The target is 2-amino-4-hydroxy-6-hydroxymethyldihydropteridine diphosphokinase from unclassified Armatimonadota.

Target sequence: MAGDHRRVRSPGGRASPDGAHPDPRRSDPLLTPVVIALGSNLGEREANLERGLQLLSEAVRWERVSTFLESAPMYETDQPTFLNAVAKGETAMGPIALFRMLKAVEQAVGRTPGPRYGPRVLDLDLIQYGVLELRSDVAEGLVVPHPHARERDFVMTPWREIDASVV

Starting minibinder sequence: MSERLKRAVKKLIKKWRKYKRELREEDPEEWYNDEAKVKEKLAKKLAKAVKKLAKEHGLSKEELKQLYEVLVHLVNALEDPDNSEIRVR

A model of the two together, with the target as the first chain:
């Protein structure tokens, strides 16, 4: 059944908002800075973005999240407007595992099976993973840094909001 | 990034691939069941390599810091198998 209790699926039923960190009896994980772009143009758009950020907090320790920017859809005037955001944080996940988690979170928030060009409740893009340049044949569609991010105002505007070093 | 740092990074990536293979072959149960321990062992091996590469290539203090940043990102990119091209920008 779509839209069930995926957030309840967290192991141990943790309700703590403390940004969950590794067991103190182990070495602190090495963390890689990441930048993730979010978009939604279907359903409860703000709730979709917030749910995506919440689910991803299992894997990413968020540092900053932009305000949500409303933007016109590219190329189609009769589609609903998007809400877009950019978030930066740190992760102990590798880039392939993180990319696959982004796809899993998209499904958890409400991407239903259907035509490949159908509407999207939540879009998540990995914009940057540390200093690595990566193109993966194993994780289809994973390219970092994202090749089109710098061409998109709905990415660059919120990214600059949360990171003064971004030109 | 300087040309000498680029050369050191290329060698570090080669060692990263080699050490991942070695760790998987030496203890497959640990590889698949204790990722934190595998990352710890990999980081130790790569840290030794960073020290050697810094000396070999005459890296500055700043370049050494950058090579350690690459080490961190490579340790986190443990996923196996990975046929993807990985470089540092």
């Amino acid at each position: 059944m779509a839209g069930d209790h995926r957030r309840v699926r967290s192991p141990g039923g943790r309700a703590s908002p403390d940004g969950a960190h590794p067991d103190p009896r182990r070495s602190d994980p090495l963390l890689t800075p990441v930048v993730i772009a979010l978009g939604s143009n279907l359903g409860e758009r703000e709730a979709n973005l917030e749910r995506g950020l919440q689910l991803l907090s299992e894997a990413v320790r968020w540092e900053r999240v932009s305000t949500f920017l409303e933007s016109a859809p590219m190329y189609e005037t009769d589609q609903p407007t998007f809400l877009n955001a950019v978030a930066k944080g740190e992760t102990a996940m590798g880039p392939i595992a993180l990319f696959r988690m982004l796809k899993a979170v998209e499904q958890a928030v409400g991407r239903t099976p259907g035509p490949r060009y159908g509407p999207r409740v939540l879009d998540l893009d990995l914009i940057q993973y540390g200093v690595l340049e990566l193109r993966s044949d194993v994780a289809e569609g994973l390219v970092v840094p994202h090749p089109h991010a710098r061409e998109r105002d709905f990415v660059m505007t919120p990214w600059r909001e949360i990171d003064a070093s971004v030109v | 990034m300087s040309e000498r740092l680029k050369r050191a990074v290329k060698k570090l990536i080669k060692k990263w691939r080699k050490y991942k293979r070695e760790l998987r072959e030496e203890d497959p149960e640990e590889w698949y069941n204790d990722e934190a321990k595998v990352k710890e062992k990999l980081a130790k091996k790569l840290a030794k390599a960073v020290k050697k590469l810094a000396k070999e290539h005459g890296l500055s203090k700043e370049e050494l810091k950058q090579l350690y940043e690459v080490l961190v990102h490579l340790v986190n990119a443990l996923e196996d198998p990975d046929n993807s091209e990985i470089r540092v920008r």

All structures and binding effects here are computed, and only experiments could confirm them.

Problem: How does methionine in place of the binder's Ile86 compare with the starting design in affinity?

Solution: It is predicted to fall short. Ile86 sits in the binder's terminal loop, against the target's Leu132 and Leu134. Methionine is also hydrophobic, but longer and more flexible, and may fit this leucine pair less snugly. The variant cannot be placed reliably on the target, so its contacts are unknown.

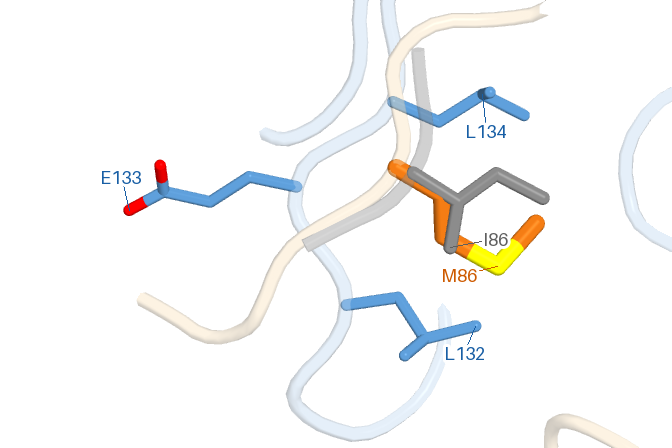
Methionine (orange) in place of the binder's Ile86 (gray), with target residues Leu132, Glu133 and Leu134 in blue. These views use one predicted model apiece and draw its polar contacts as dashes; the text counts only contacts that most of the models share.

Problem: How does phenylalanine in place of the binder's His73 look for binding?

Solution: Poor; predicted binding deteriorates. His73, on the fourth helix, lies against the target's Thr32, Pro33 and Gly130 through Leu132, and hydrogen-bonds to the Val131 backbone. Phenylalanine offers a ring but cannot make that bond, a plausible reason for the decline, though the variant's position on the target is uncertain.

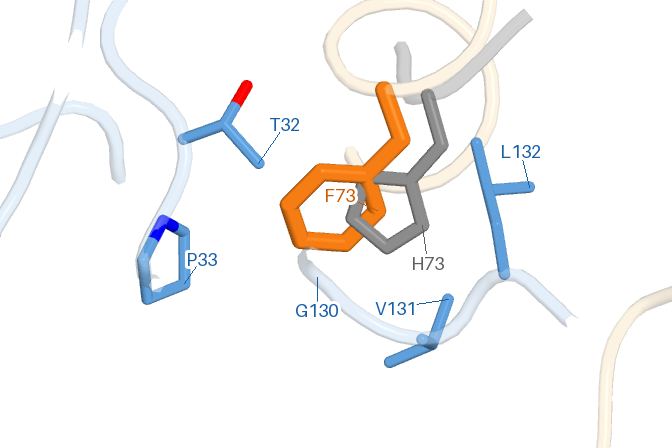
Phenylalanine in place of His73, with the target's Thr32, Pro33, Val131 and Leu132.

Problem: Does valine in place of the binder's Ser84 bring about stronger binding?

Solution: No; predicted binding roughly matches that of the starting design, which remains the best design so far. This loop serine only grazes target residues Leu134 through Asp137, whereas valine rests against the target's Ile96 and Ser136. However, the binder's His73 and Arg89 lose hydrogen bonds to the target's Val131 and Gln128, respectively, perhaps cancelling the gain.

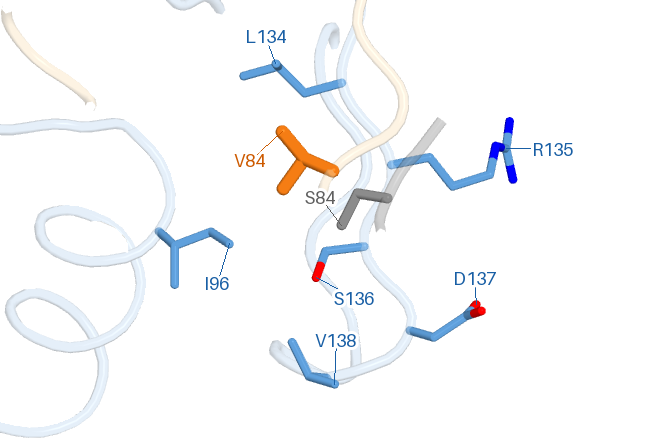
Valine in place of Ser84, with the target's Ile96 and Leu134 through Val138.

Problem: What is the verdict on asparagine in place of the binder's Asp82, together with glutamine in place of Arg87?

Solution: Detrimental, by prediction. Asp82 has no lasting contact with the target, while Arg87 holds the target's Glu133 through a backbone hydrogen bond and a salt bridge. Neutral glutamine cannot form that bridge, making it the likelier cause, but this trial neither separates the mutations nor yields a dependable complex.

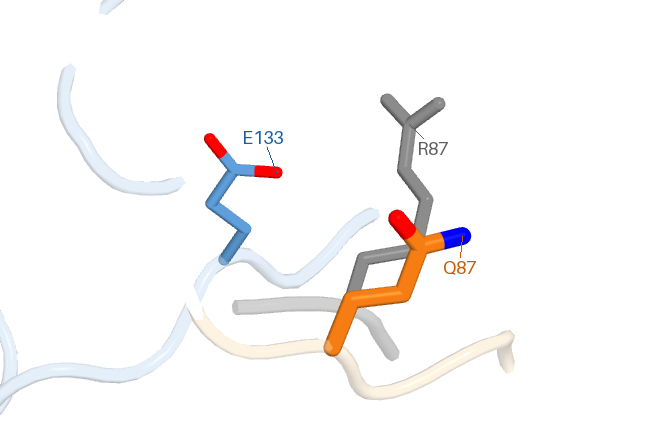
Glutamine in place of Arg87, with the target's Glu133.

Problem: Would aspartate in place of Glu79, along with glycine in place of Ser84, hurt the binder's grip?

Solution: No, the pair is expected to improve it, and both mutations are carried forward. Glu79 lies against the target's Gly94 and Ile96 and hydrogen-bonds to its Ala97 backbone. Aspartate keeps these contacts and adds a bond to the Ile96 backbone. A target helix begins here, and the exposed amides of a first turn generally suit a short acidic side chain.

Gly84 merely brushes the target's Arg135, and the binder's Asn76 trades a backbone hydrogen bond with the target's Gly94 for one with Tyr129. Neither mutation can be credited alone.

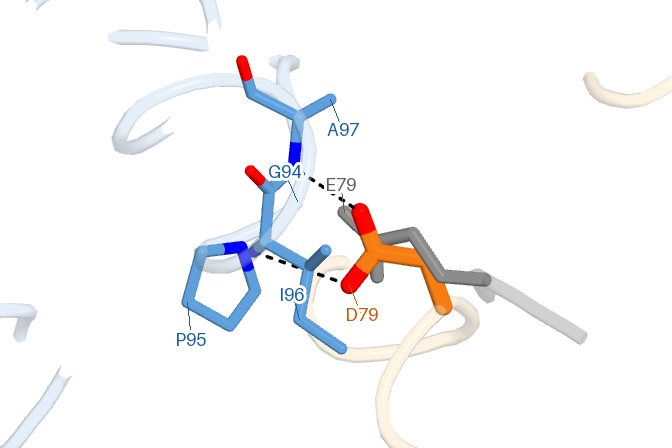
Aspartate in place of Glu79, with the target's Gly94 through Ala97.

Problem: Does serine in place of the binder's Asp79 leave the target bound more firmly than the best design so far does?

Solution: No, far less firmly, as modelled. Aspartate hydrogen-bonds to the backbone of the target's Ile96 and Ala97. Serine is shorter and uncharged, so it probably caps that helix less well, although no trustworthy arrangement emerges to show this.

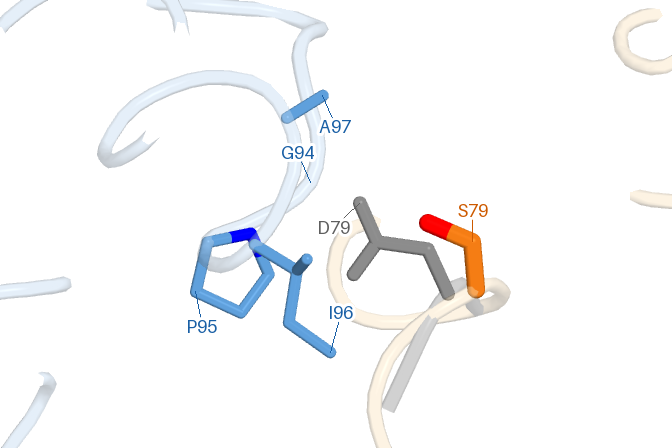
Serine in place of Asp79, overlaid on the earlier design's pose, with the target's Gly94 through Ala97.

Problem: How does tryptophan in place of the binder's Arg87 compare with the best design so far?

Solution: Its predicted affinity falls far short. The bulky, neutral ring cannot reproduce arginine's salt bridge to the target's Glu133, and how the variant would sit is unclear. Together with the earlier glutamine trial, this suggests that positive charge is useful here.

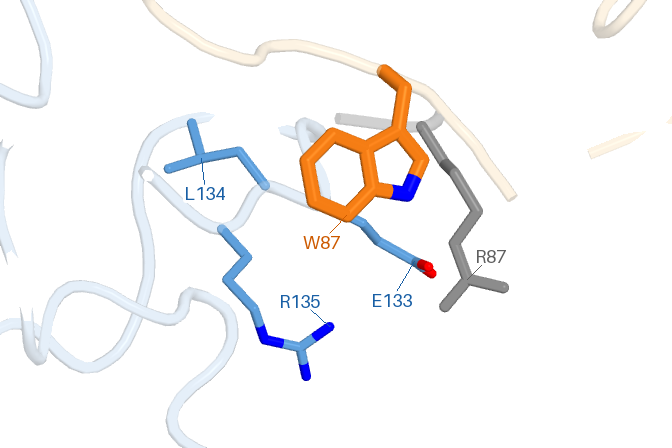
Tryptophan in place of Arg87, with the target's Glu133, Leu134 and Arg135.

Problem: How do isoleucine in place of the binder's Lys39 and histidine in place of Arg89 look together?

Solution: Very poor; computed binding deteriorates sharply. Lys39 reaches from the third helix to hydrogen-bond with the target's Ala92 backbone, which isoleucine's side chain cannot do. Arg89 pairs backbone to backbone with the target's Val131. The new contacts are unresolved, and either mutation, or both, could be responsible.

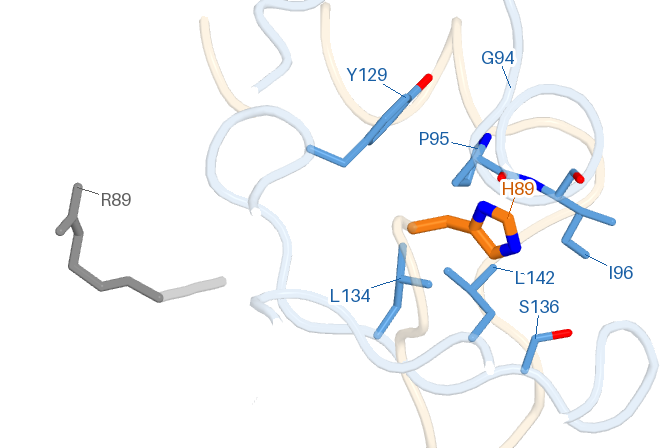
Histidine in place of Arg89, overlaid on the earlier design's pose, with target residues including Ile96, Tyr129 and Leu134.

Problem: Does lysine in place of the binder's Ile86 strengthen binding?

Solution: No, binding is predicted to weaken greatly. Isoleucine covers the target's Leu132 and Leu134, and lysine would bring a charge to that nonpolar patch. The cost of taking this charge out of water is a likely explanation, though the variant finds no convincing placement.

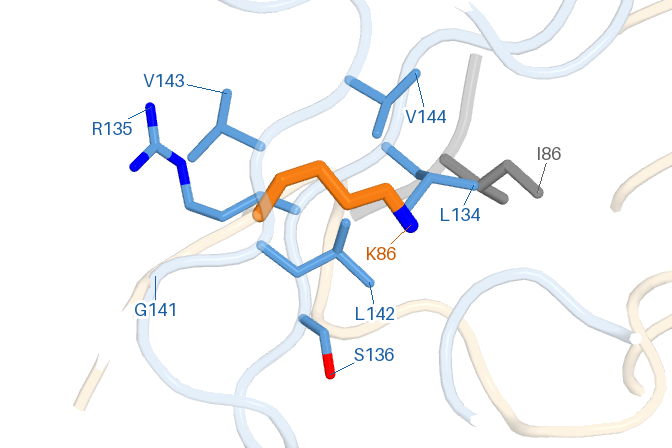
Lysine in place of Ile86, overlaid on the earlier design's pose, with target residues including Leu134, Arg135 and Leu142.

Problem: What is the verdict on tyrosine in place of the binder's Lys39, combined with alanine in place of Gly84?

Solution: Strongly detrimental to predicted binding. A rigid tyrosine may miss lysine's hydrogen bond to the target's Ala92. Gly84 only skims the target's Arg135, but alanine could restrict the shape of the binder's loop. With paired mutations and an uncertain complex, the cause stays open.

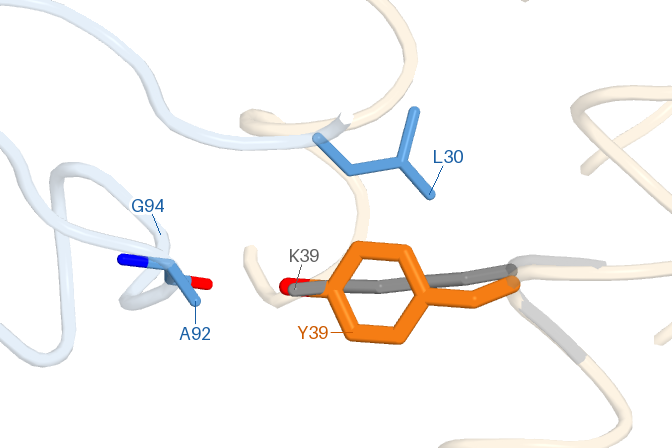
Tyrosine in place of Lys39, overlaid on the earlier design's pose, with the target's Leu30, Ala92 and Gly94.

Problem: Would asparagine in place of Arg89 hurt the binder's grip?

Solution: Yes, it is expected to weaken it. In the best design so far, Arg89 makes a backbone hydrogen bond with the target's Val131. Asparagine could in principle do the same, so that contact does not explain the result, and the variant's own contacts are undetermined. In the starting design, arginine also lies along the target's Gln128, Glu133 and Pro145, hinting that its length matters.

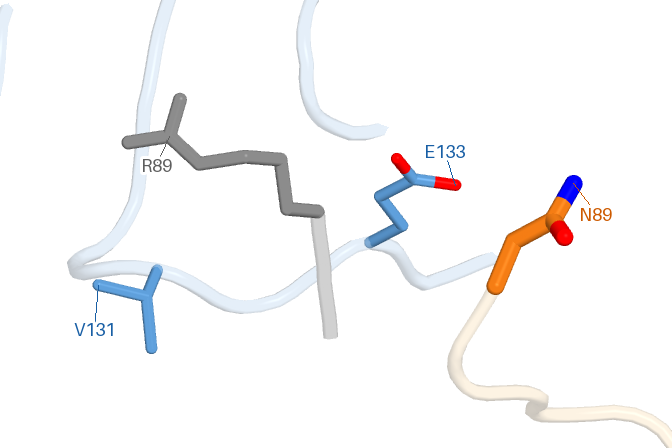
Asparagine in place of Arg89, overlaid on the earlier design's pose, with the target's Val131 and Glu133.

Problem: Is the target held more firmly with asparagine in place of the binder's Leu74?

Solution: No, much less firmly, according to the prediction. Leu74, on the fourth helix, meets the target's Leu132. Asparagine is polar and less suited to helices, so it may spoil this hydrophobic contact or unsettle the helix. There is no reliable bound structure to tell which.

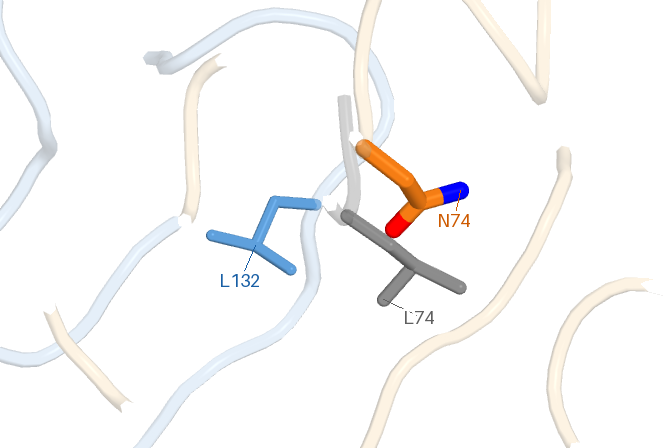
Asparagine in place of Leu74, with the target's Leu132.

Problem: How does phenylalanine in place of the binder's Glu69 measure up to the best design so far?

Solution: It falls well short in computed affinity. Glu69, also on the fourth helix, has only glancing contact with the target's Val131, and the variant's placement is in doubt. So light a contact does not account for so large a loss.

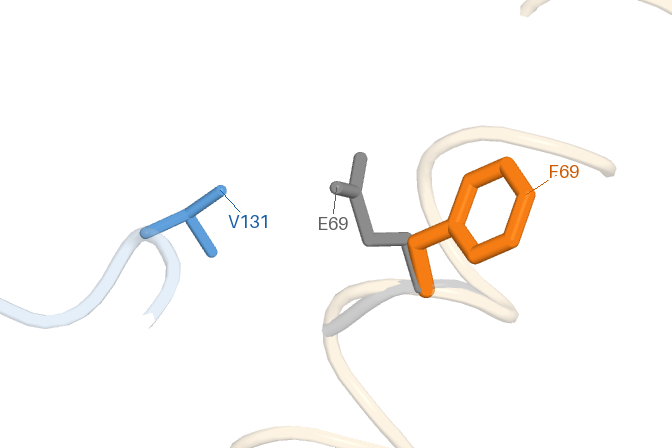
Phenylalanine in place of Glu69, overlaid on the earlier design's pose, with the target's Val131.

Problem: How does arginine in place of the binder's Lys39 look for binding?

Solution: Very poor; modelled binding drops steeply. Arginine keeps the positive charge, so charge alone seems insufficient. Its broad, flat tip may not fit where lysine's small amine bonds to the target's Ala92 backbone, but the complex is too uncertain to confirm this.

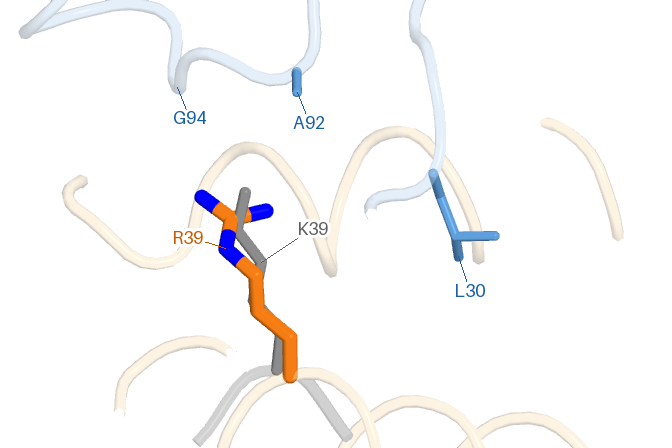
Arginine in place of Lys39, with the target's Leu30, Ala92 and Gly94.

Problem: Does leucine in place of the binder's Asp79 bring about stronger binding?

Solution: No, predicted binding becomes far weaker. Leucine resembles aspartate in shape, but its side chain cannot accept hydrogen bonds from the backbone of the target's Ile96 and Ala97. Like serine, it leaves the binder without a clear seat, suggesting that this position needs a carboxylate.

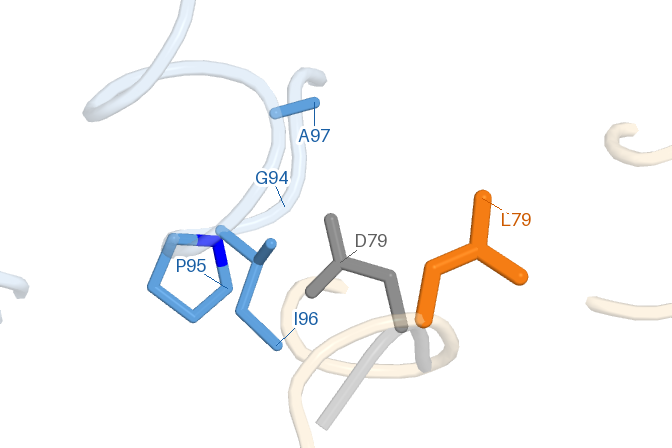
Leucine in place of Asp79, overlaid on the earlier design's pose, with the target's Gly94 through Ala97.

Problem: What is the verdict on glutamate in place of the binder's Ile86?

Solution: Highly detrimental, as computed. Glutamate would set a negative charge where isoleucine meets the target's Leu132 and Leu134, and no credible complex results. Since either charge brings a large loss and methionine a more moderate one, the patch appears to prefer a compact hydrophobic partner.

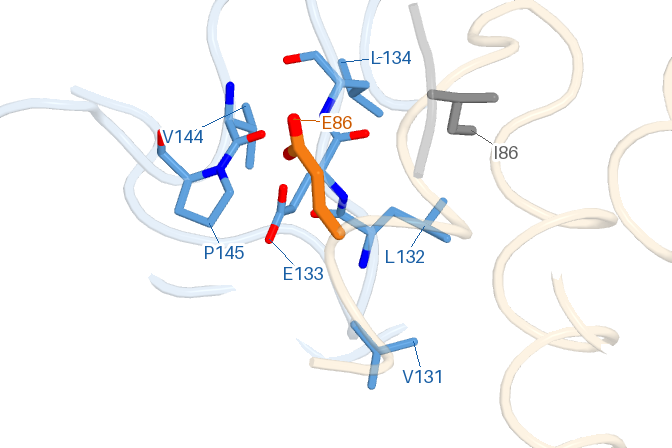
Glutamate in place of Ile86, overlaid on the earlier design's pose, with target residues including Leu132, Glu133 and Leu134.

Problem: Would asparagine in place of His73 hurt the binder's grip?

Solution: No, it is predicted to improve it greatly, and the mutation is kept. Asparagine preserves histidine's hydrogen bond to the target's Val131 backbone, still touches Gly130 and Leu132, and now hydrogen-bonds to Thr32. Contact with the target's Pro33 disappears, and the binder's Asn76 no longer leans on the target's Leu30. Set beside the phenylalanine trial, this suggests that well-placed polar groups matter more here than a ring.

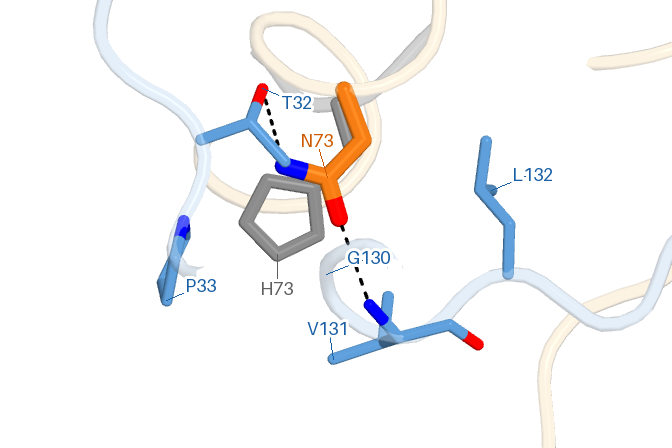
Asparagine in place of His73, with the target's Thr32, Pro33 and Gly130 through Leu132.

Problem: Does valine in place of the binder's Asp80 leave the target bound more firmly than the best design so far does?

Solution: Yes, far more firmly by prediction, and the mutation is kept. This loop aspartate only grazes the target's Ile96, Leu134 and Ser136. Valine nestles against the target's Pro95 and Val138, and probably suits these nonpolar surroundings better than a charge does. The binder's Pro81 gives up its own contact with Val138, while its Glu85 gains a backbone hydrogen bond to the target's Asp137.

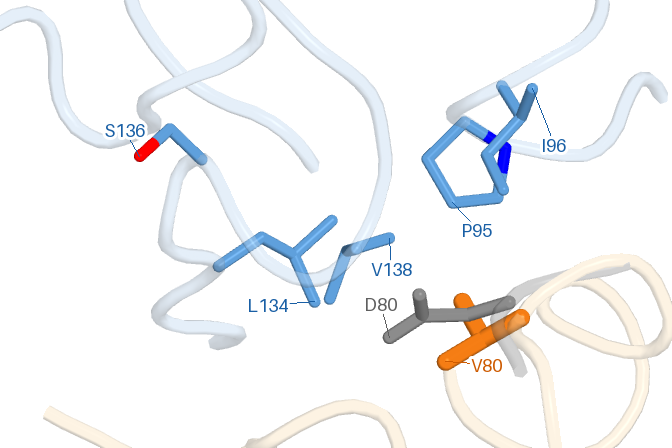
Valine in place of Asp80, with the target's Pro95, Ile96, Leu134, Ser136 and Val138.

The best design overall carries Asn73, Asp79, Val80 and Gly84, and is predicted to bind far better than the starting design, through a confidently modelled interface.

Final sequence: MSERLKRAVKKLIKKWRKYKRELREEDPEEWYNDEAKVKEKLAKKLAKAVKKLAKEHGLSKEELKQLYEVLVNLVNALDVPDNGEIRVR

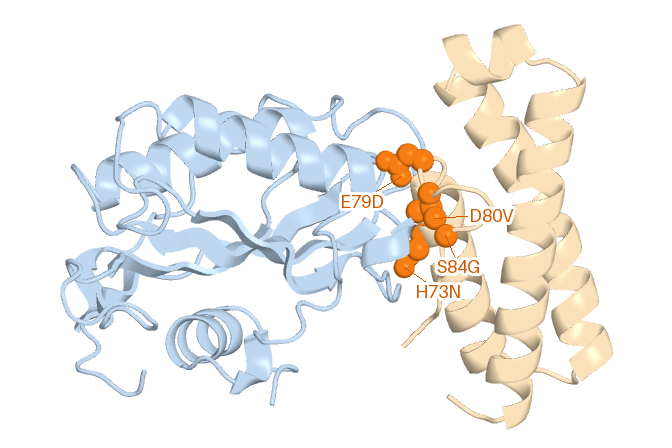
The whole final complex, with the target pale blue, the binder pale orange and the side chains that differ from the start as orange spheres.

The predictions favor a binder that meets this target with its fourth helix and terminal loop, offering well-fitted polar groups to exposed backbone. Asparagine at position 73 bonds to the target's Val131, aspartate at 79 to its Ile96 and Ala97, and the unvaried Asn76 to its Leu30 and Thr32. From the third helix, lysine at 39 reaches the target's Ala92.

They also favor branched hydrophobic side chains on the nonpolar patches: valine at 80 for the target's Pro95 and Val138, and isoleucine at 86 for its Leu132 and Leu134, with leucine retained at 74. Arginine is preferred at 87 and 89, where the binder's backbone pairs with the target's Glu133 and Val131, although Arg87's salt bridge is absent from the final model.

The predictions argue against charge at binder position 86, phenylalanine at 69 or 73, asparagine at 74, tryptophan at 87 and loss of the carboxylate at 79. Even conservative mutations, such as arginine at 39 or methionine at 86, lower the expected affinity.